# Design review: a helical minibinder for a Sphingobacteriaceae N-acetyltransferase

The starting design was a 79-residue minibinder that laid two helices against an N-acetyltransferase from Sphingobacteriaceae.

Target sequence: MDRIDLQFQTVELLSPDVKRQIMELWNLEYPAKLVHADLTAFEKYLHALEKPTHILVRLNDRIVGWATKFYRDQSRWFAIILSNSIHGQHIGSILMKQIKANESLLYGWVIDHDKDIKANGKQYISPLNFYLKQGFTVIEDERLELATLSAVKIVWFEQEYNIE

Starting design: DKKALKAVSKQIKKLLKIFRVLKKQIKDLEKSSDDDDKDAKKILKVLKKMLKVVQRELRKLNDIYYDLEQEKKKESQSQ

Backbone model:
């Protein structure tokens, strides 16, 4: 599958059908412990995001990727989900470039271990190395520890500031 | 390895505090001044130079962090 077949769409508002497709993608690709039981639960998650900007990755009418940038504690945060079916074709890097656009500092949570299992029974492999290749660094002493999640904070910062 | 990663991460965190302050100071001054404010332009030039220095040091630390993580990855793959 060639990247020309994928369409990237930036939106601030999500229709109910789009929310359902993103929830289904989340429930398939993230660890099973993090699934949303229904659309109401997913909408509660979305409602908590401050001023989100969403990026949708579409193959025809099907959503195969989702990213969001939002504010948290006056800082810019992000999250990405990509369907396993489109991994390995530089799609993550293309999406990351759009996420970084107009940002000087980005934070995220990343699961930094491979112990979680997805709903399909397959292992959830930590995406840490992908983010390191994208120029992120780990803030080792900042962790999110919940009954359902063990993750570490990552950061990316703008590296090309010129004084002219 | 892990001790070195934590040490580099700690330095990045310290410099990021400075980075955030400089970005805010630049943003605030740009919003509160107009194009013919000569004093503001001088201050902005100094702040932007300081930011460039901080960014250069952050880049060096980021590169060191990446190299240490890749060395750790090689060790786990050699099993």
């Amino acid at each position: 599958m060639d990247r020309i077949d994928l369409q990237f769409q930036t939106v601030e508002l999500l229709s109910p059908d789009v929310k359902r497709q993103i929830m289904e993608l989340w429930n398939l690709e993230y660890p099973a412990k993090l699934v949303h039981a229904d659309l109401t639960a997913f909408e509660k998650y979305l409602h908590a995001l401050e001023k989100p900007t969403h990026i949708l990755v579409r193959l025809n009418d099907r959503i195969v990727g989702w990213a969001t940038k939002f504010y948290r504690d006056q800082s810019r945060w992000f999250a990405i989900i990509l369907s396993n079916s489109i991994h390995g074709q530089h799609i993550g890097s293309i999406l990351m470039k759009q996420i970084k656009a107009n940002e000087s500092l980005l934070y995220g949570w990343v699961i930094d271990h491979d112990k979680d299992i997805k709903a399909n029974g397959k292992q959830y492999i930590s995406p840490l190395n992908f983010y390191l290749k994208q120029g992120f660094t780990v803030i080792e002493d900042e962790r999110l520890e919940l009954a359902t999640l063990s993750a570490v904070k990552i950061v990316w910062f703008e590296q090309e500031y010129n004084i002219e | 390895d892990k001790k070195a990663l934590k040490a580099v991460s700690k330095q990045i965190k310290k410099l990021l505090k400075i980075f955030r302050v400089l970005k805010k100071q630049i943003k605030d001054l740009e919003k509160s001044s107009d194009d013919d404010d000569k004093d503001a332009k001088k201050i902005l030039k100094v702040l932007k130079k300081m930011l460039k220095v901080v960014q250069r040091e952050l880049r060096k630390l980021n590169d060191i962090y990446y190299d240490l993580e890749q060395e750790k990855k090689k060790e786990s793959q050699s099993q």

All structures and binding outcomes here were computed, and none was measured.

The binder's first helix ran along the target loop from Thr137 to Asp141, then reached strand residues Leu105, Tyr107, Val155 and Phe157. The second crossed Phe157 and the same loop, ending at Asn129, Leu132 and Lys133 on a target helix. Each mutant was built on the incumbent, the best design up to that point, and compared with it.

## Mutant 1: I12M

Ile12, in the binder's first helix, rested against target Thr137. According to the prediction, the I12M variant bound no differently from the incumbent, and Ile12 stayed. Methionine kept that contact and also reached target Phe157, suggesting room for a longer nonpolar side chain but little reward for it.

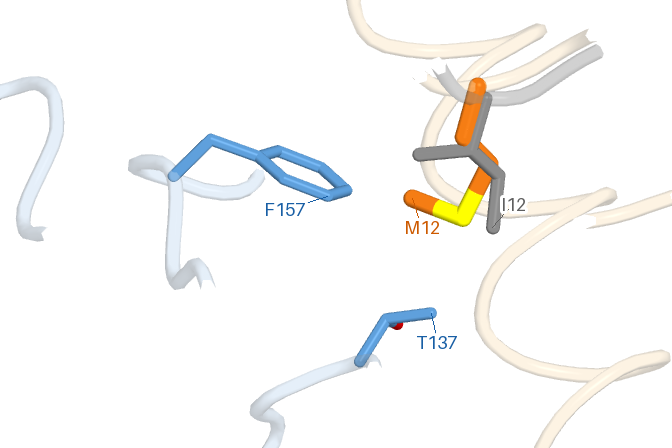
I12M beside target Thr137 and Phe157, with the old side chain gray, the new one orange and target residues blue. Dashes in these pictures mark polar contacts in a single prediction; the discussion ignores those that don't recur across predictions.

## Mutant 2: F19L

Phe19, farther along the first helix, lay against target Ser104 and Leu105. The modelled F19L variant associated far less readily than the incumbent and was dropped. It could not be placed reliably on the target, so its contacts were unknown. Leucine is also hydrophobic, so the ring's size and flat shape probably mattered here.

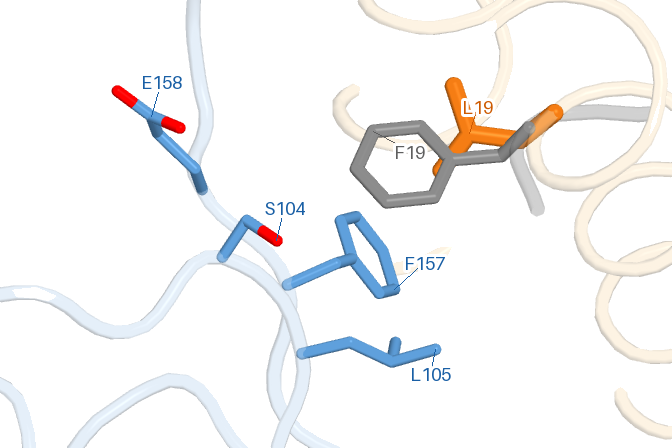
F19L with target Ser104, Leu105, Phe157 and Glu158.

## Mutant 3: R20Y and Y65F

Arg20, in the first helix, touched target Leu105 and hydrogen-bonded to Tyr107. Tyr65, in the second, covered target Leu132, Thr137, Val138 and Glu140, hydrogen-bonding to the last. It seemed that R20Y with Y65F left predicted affinity lower, and neither was kept.

Tyr20 still met Leu105 but made no bond to Tyr107. Phe65, lacking a hydroxyl, lost the Glu140 bond, along with the Thr137 contact. Binder Asn62 also stopped bonding to Thr137 and merely touched it. These polar losses could explain the decline, though neither substitution could be blamed individually.

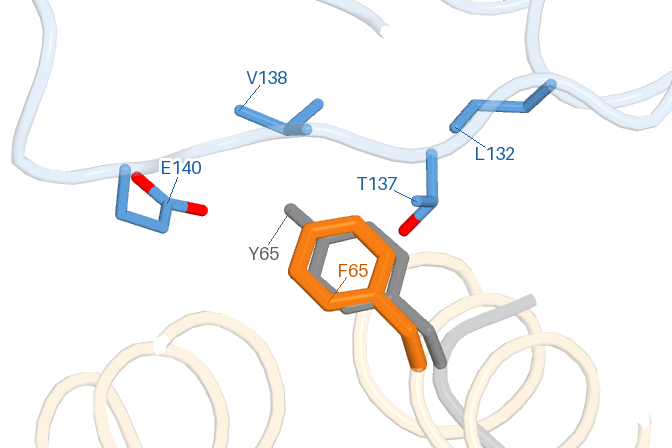
Y65F with target Leu132, Thr137, Val138 and Glu140.

## Mutant 4: Y65N

Here Tyr65, whose ring spanned target Leu132 and the Thr137 to Glu140 stretch, was replaced on its own. Y65N made the design a stronger predicted binder and became the incumbent.

Asn65 gave up Leu132 and Glu140, but stayed against Thr137 and hydrogen-bonded to the backbone of Val138. The surroundings shifted too. Binder Leu5, Ser9 and Glu69 gained contact with target Glu140, Ile139 and Val138, respectively, while Lys6 and Ser9 no longer leaned on Glu140 and Tyr66 left Lys133. A short amide that pairs with exposed backbone apparently suited this loop better than a bulky ring.

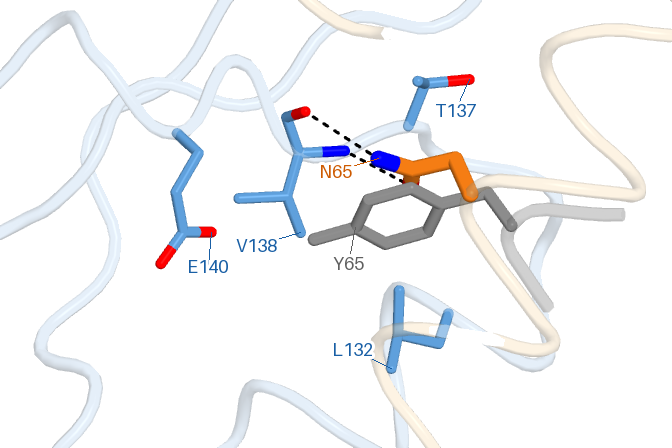
Y65N with target Leu132, Thr137, Val138 and Glu140.

## Mutant 5: L16Q and K23R

In the first helix, Leu16 had sat against target Val155 and Phe157 in the starting model, and Lys23 formed a salt bridge with Glu158. According to the prediction, the variant with L16Q and K23R bound far worse than the incumbent, so both were discarded. No dependable binding arrangement emerged. Putting a polar amide on a hydrophobic patch seemed the likelier cause, since arginine preserves lysine's charge, but the two were not tested apart.

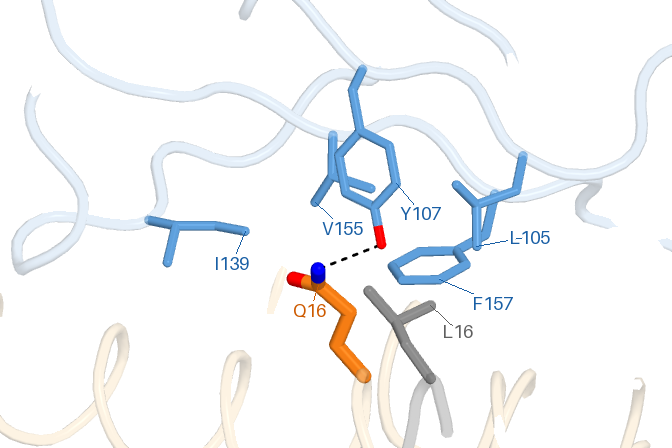
L16Q with target Leu105, Tyr107, Ile139, Val155 and Phe157.

## Mutant 6: K72R

Lys72, late in the second helix, made a salt bridge with target Glu140. In the model, the K72R variant associated less readily than the incumbent, and lysine was retained. Arginine formed the same bridge, so the contacts did not explain the loss.

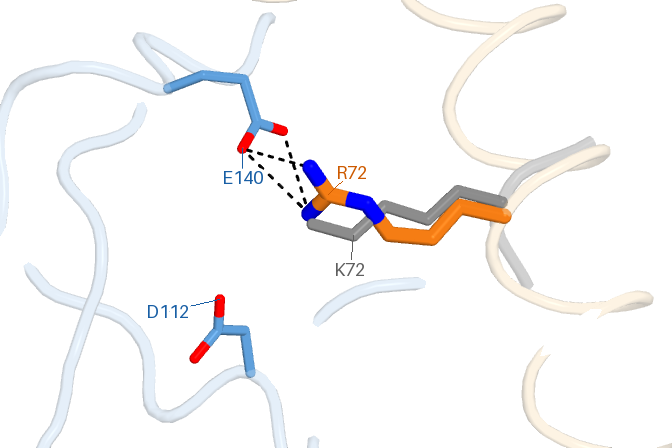
K72R with target Asp112 and Glu140.

## Mutant 7: N62T and N65M

Asn62, in the second helix, hydrogen-bonded to target Thr137 and the Gly135 backbone while touching Phe157. Asn65 met Thr137 and bonded to the Val138 backbone. N62T with N65M appeared to leave computed affinity lower, and both asparagines stayed.

Thr62 touched Thr137 and Phe157, and Met65 touched Thr137 and Val138, but neither made a hydrogen bond. Binder Ser9 also lost its bond to Val138, and Ile12 left Thr137, although Phe19 gained Phe157. Simply covering this loop was probably a poor substitute for satisfying its polar groups.

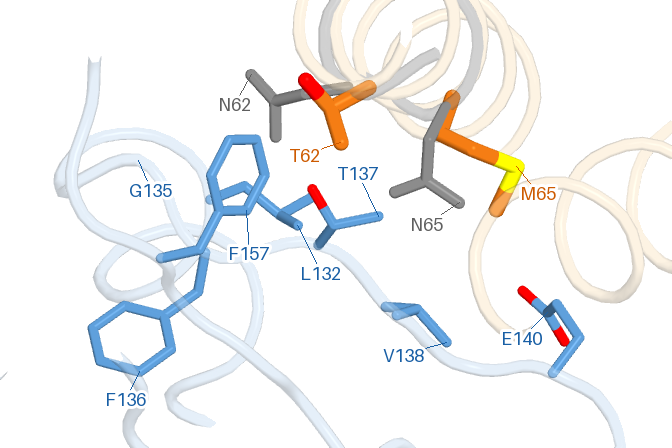
N62T and N65M with target Leu132, Gly135, Phe136, Thr137, Val138, Glu140 and Phe157.

## Mutant 8: L5S and Y66W

Leu5, early in the first helix, leaned on target Glu140, and Tyr66, in the second, on Leu132. L5S with Y66W left the design a much weaker predicted binder, and it was set aside.

Ser5 still touched Glu140, Trp66 added Lys133 to Leu132, and binder Ser9 lost its bond to the Val138 backbone. These modest changes hardly explained so large a drop. Serine's weaker helix preference or tryptophan's bulk might have contributed.

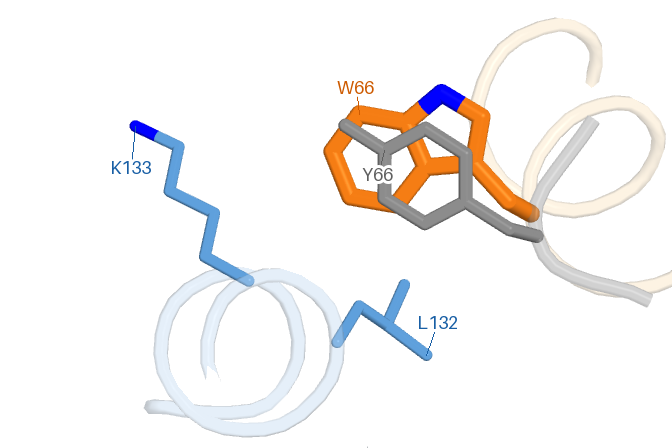
Y66W with target Leu132 and Lys133.

## Mutant 9: K10H

Lys10, in the first helix, only grazed target Asp141. The K10H variant was predicted to bind about as well as the incumbent, which stood. Histidine made no lasting contact with the target, suggesting that lysine had contributed little.

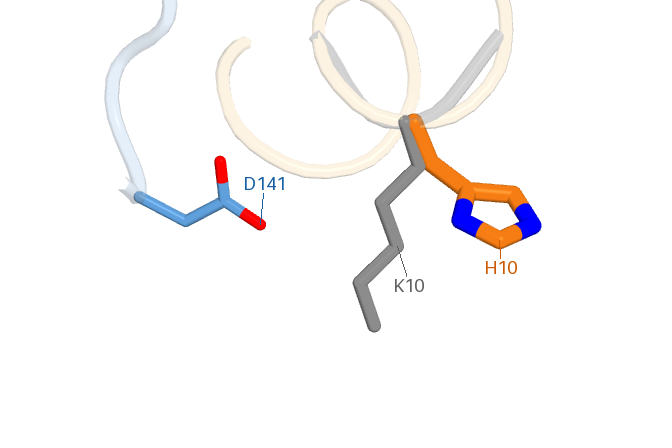
K10H near target Asp141.

## Mutant 10: L58M

Leu58, in the second helix, pressed against target Phe157. The modelled L58M variant associated more readily than the incumbent and replaced it. Met58 had the same partner, so the contacts alone did not account for the gain. Its flexible, sulfur-containing side chain may have fitted the aromatic ring more closely than branched leucine did.

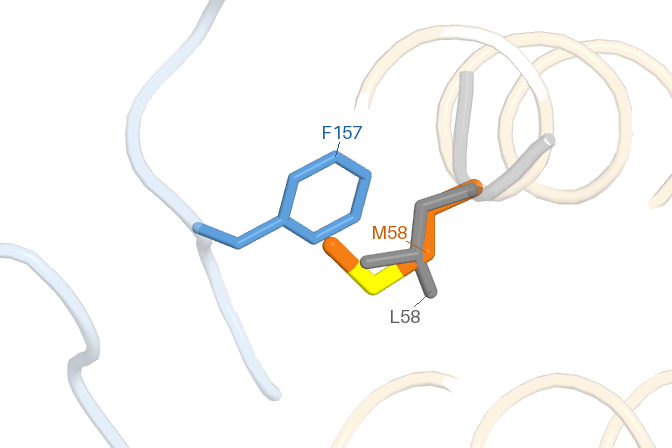
L58M beside target Phe157.

## Mutant 11: Q55V

Gln55, in the second helix, hydrogen-bonded to the backbone of target Glu158 and touched Glu160. It seemed that Q55V left predicted affinity where it was, and it was not adopted. Valine gave up both interactions and rested against Gln159 instead. The hydrogen bond was apparently dispensable, or offset by the new contact.

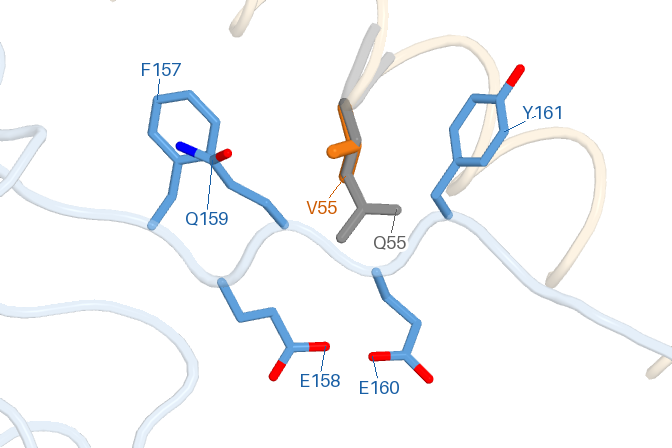
Q55V with target Phe157, Glu158, Gln159, Glu160 and Tyr161.

## Mutant 12: K10Q

This mutant returned to binder Lys10 and its marginal contact with target Asp141. K10Q left the design an equally good predicted binder, so the incumbent held. Glutamine did hydrogen-bond to Asp141, but at the rim of an interface such a bond competes with water and probably earned little.

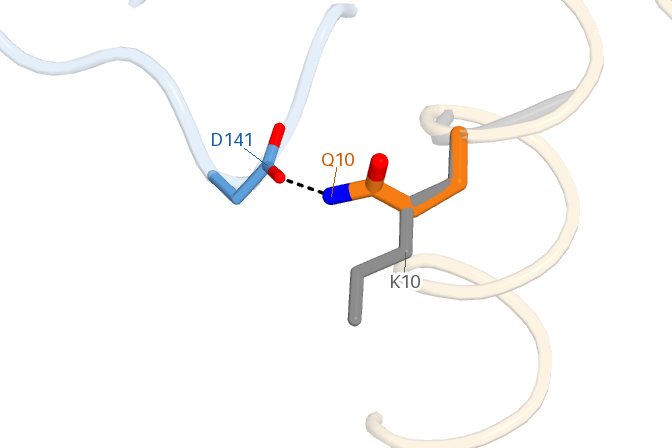
K10Q near target Asp141.

## Mutant 13: S9A and Q55I

Ser9, in the first helix, touched target Ile139 and hydrogen-bonded to the backbones of Val138 and Glu140. Gln55 still bonded to the Glu158 backbone and touched Glu160. According to the prediction, the variant with S9A and Q55I bound better, and it became the incumbent.

Ala9 kept only the Ile139 contact, while Ile55 settled against Glu158, Gln159 and Tyr161. Binder Phe19, Lys48 and Arg59 newly reached target Glu158, Ile163 and Phe157, respectively. Isoleucine covered more than valine had, and alanine favors helices, so either could have outweighed the lost bonds. Neither was tested alone.

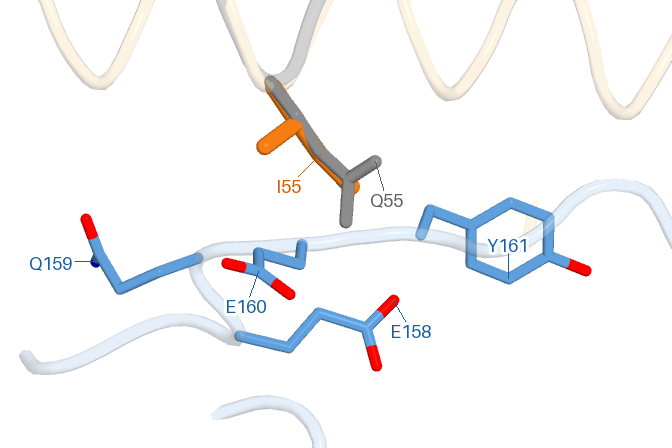
Q55I with target Glu158, Gln159, Glu160 and Tyr161.

## Mutant 14: I12M

I12M was tried again in the updated design, where binder Ile12 only brushed target Phe157. In the model, the variant associated as readily as the incumbent, and isoleucine remained. Met12 reached Thr137, Ile139 and Phe157, and binder Lys6 gained Asp141. As before, broader contact brought no evident benefit, suggesting that this position did not limit the fit.

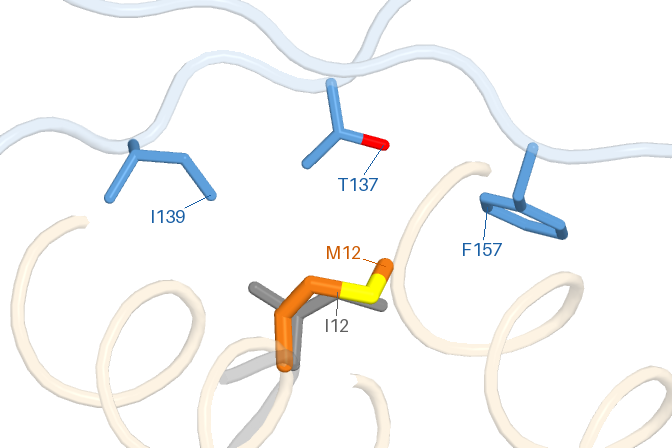
I12M with target Thr137, Ile139 and Phe157.

## Mutant 15: N62L

Binder Asn62 now hydrogen-bonded to target Thr137 and the backbones of Gly135 and Phe136, while touching Phe157. N62L appeared to leave predicted affinity far lower and was rejected. The model found no trustworthy placement for it. Leucine is similar in size but cannot make those bonds, which pointed to the amide as essential and agreed with the decline in the mutant carrying Thr62.

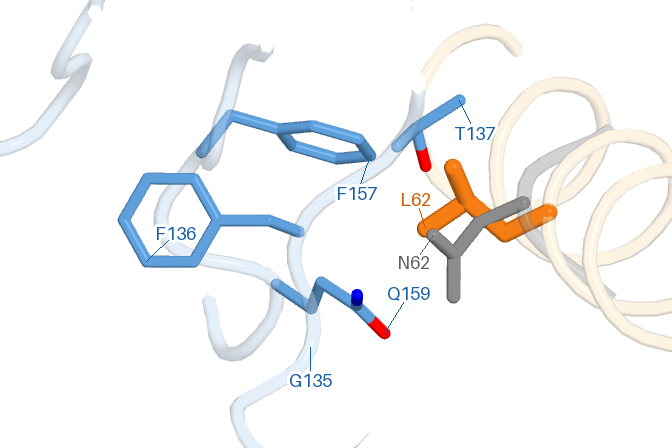
N62L with target Gly135, Phe136, Thr137, Phe157 and Gln159.

## Mutant 16: K24E and E69I

Lys24, in the first helix, had no persistent target contact. Glu69, in the second, touched target Leu132 and Val138 and sat near the similarly charged Glu140. K24E with E69I left the design about as good a predicted binder, and neither was carried forward. Glu24 stayed clear of the target, while Ile69 kept both contacts without the charge. That repulsion was probably mild, perhaps tempered by binder Lys72.

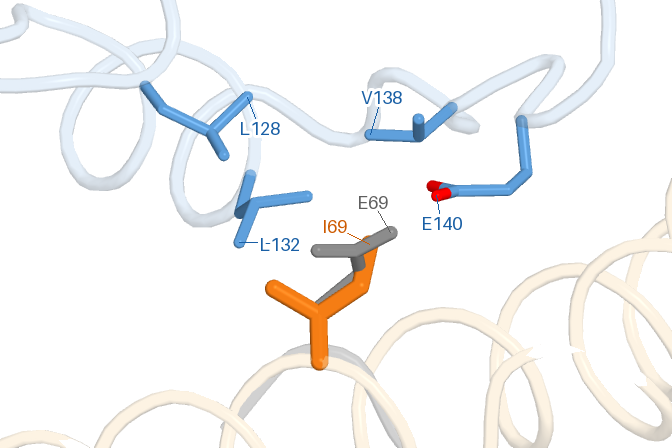
E69I with target Leu128, Leu132, Val138 and Glu140.

## Mutant 17: K49V

Lys49, in the second helix, made only glancing contact with target Ile163. According to the prediction, the K49V variant bound no differently from the incumbent, which was retained. Valine rested against Ile163, and binder Lys6 gained Asp141. These contacts were probably too peripheral to matter.

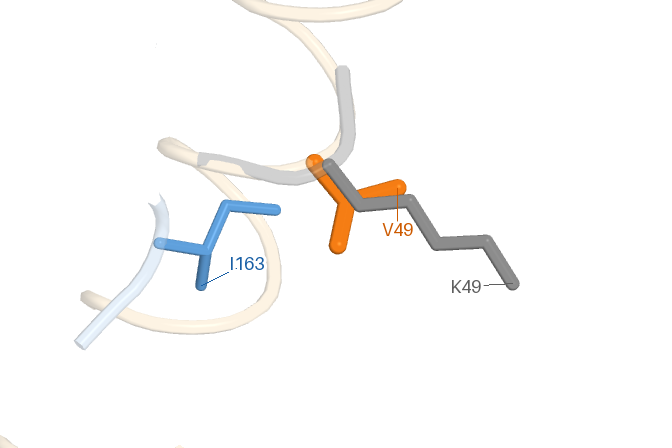
K49V near target Ile163.

## The final design

The best design was mutant 13, carrying S9A, Q55I, L58M and Y65N. It was predicted to bind far better than the start, with a confidently modelled interface.

Final sequence: DKKALKAVAKQIKKLLKIFRVLKKQIKDLEKSSDDDDKDAKKILKVLKKMLKVVIREMRKLNDINYDLEQEKKKESQSQ

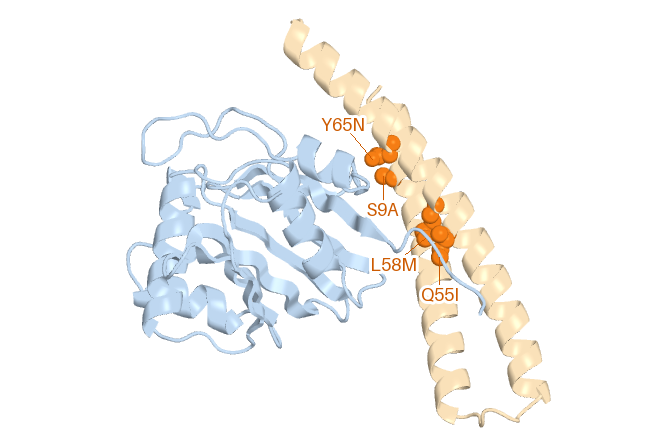
The final complex, with the target pale blue, the binder pale orange and side chains that differ from the start as orange spheres.

## What the predictions favored

Along the target's Gly135 to Val138 loop, the predictions favored short amides at binder positions 62 and 65 that hydrogen-bond to the backbone. On the hydrophobic strands they favored phenylalanine at 19 against Leu105, methionine at 58 against Phe157, and probably leucine at 16 against Val155. Isoleucine at 55, reaching Tyr161, and alanine at 9, against Ile139, were favored as a pair.

The best model also kept salt bridges from binder Lys13 to target Asp141 and Glu142, Lys23 to Glu158, and Lys72 to Glu140, plus the bond from Arg20 to Tyr107. Only Lys72 was probed alone, and lysine was preferred to arginine.

The predictions argued against leucine at 19 or 62, against replacing both loop-binding asparagines, and against the pairs L16Q with K23R, L5S with Y66W, and R20Y with Y65F. Positions 10, 12, 24, 49 and 69 tolerated the substitutions tried, but added contacts at 10, 12 and 49 brought no predicted gain.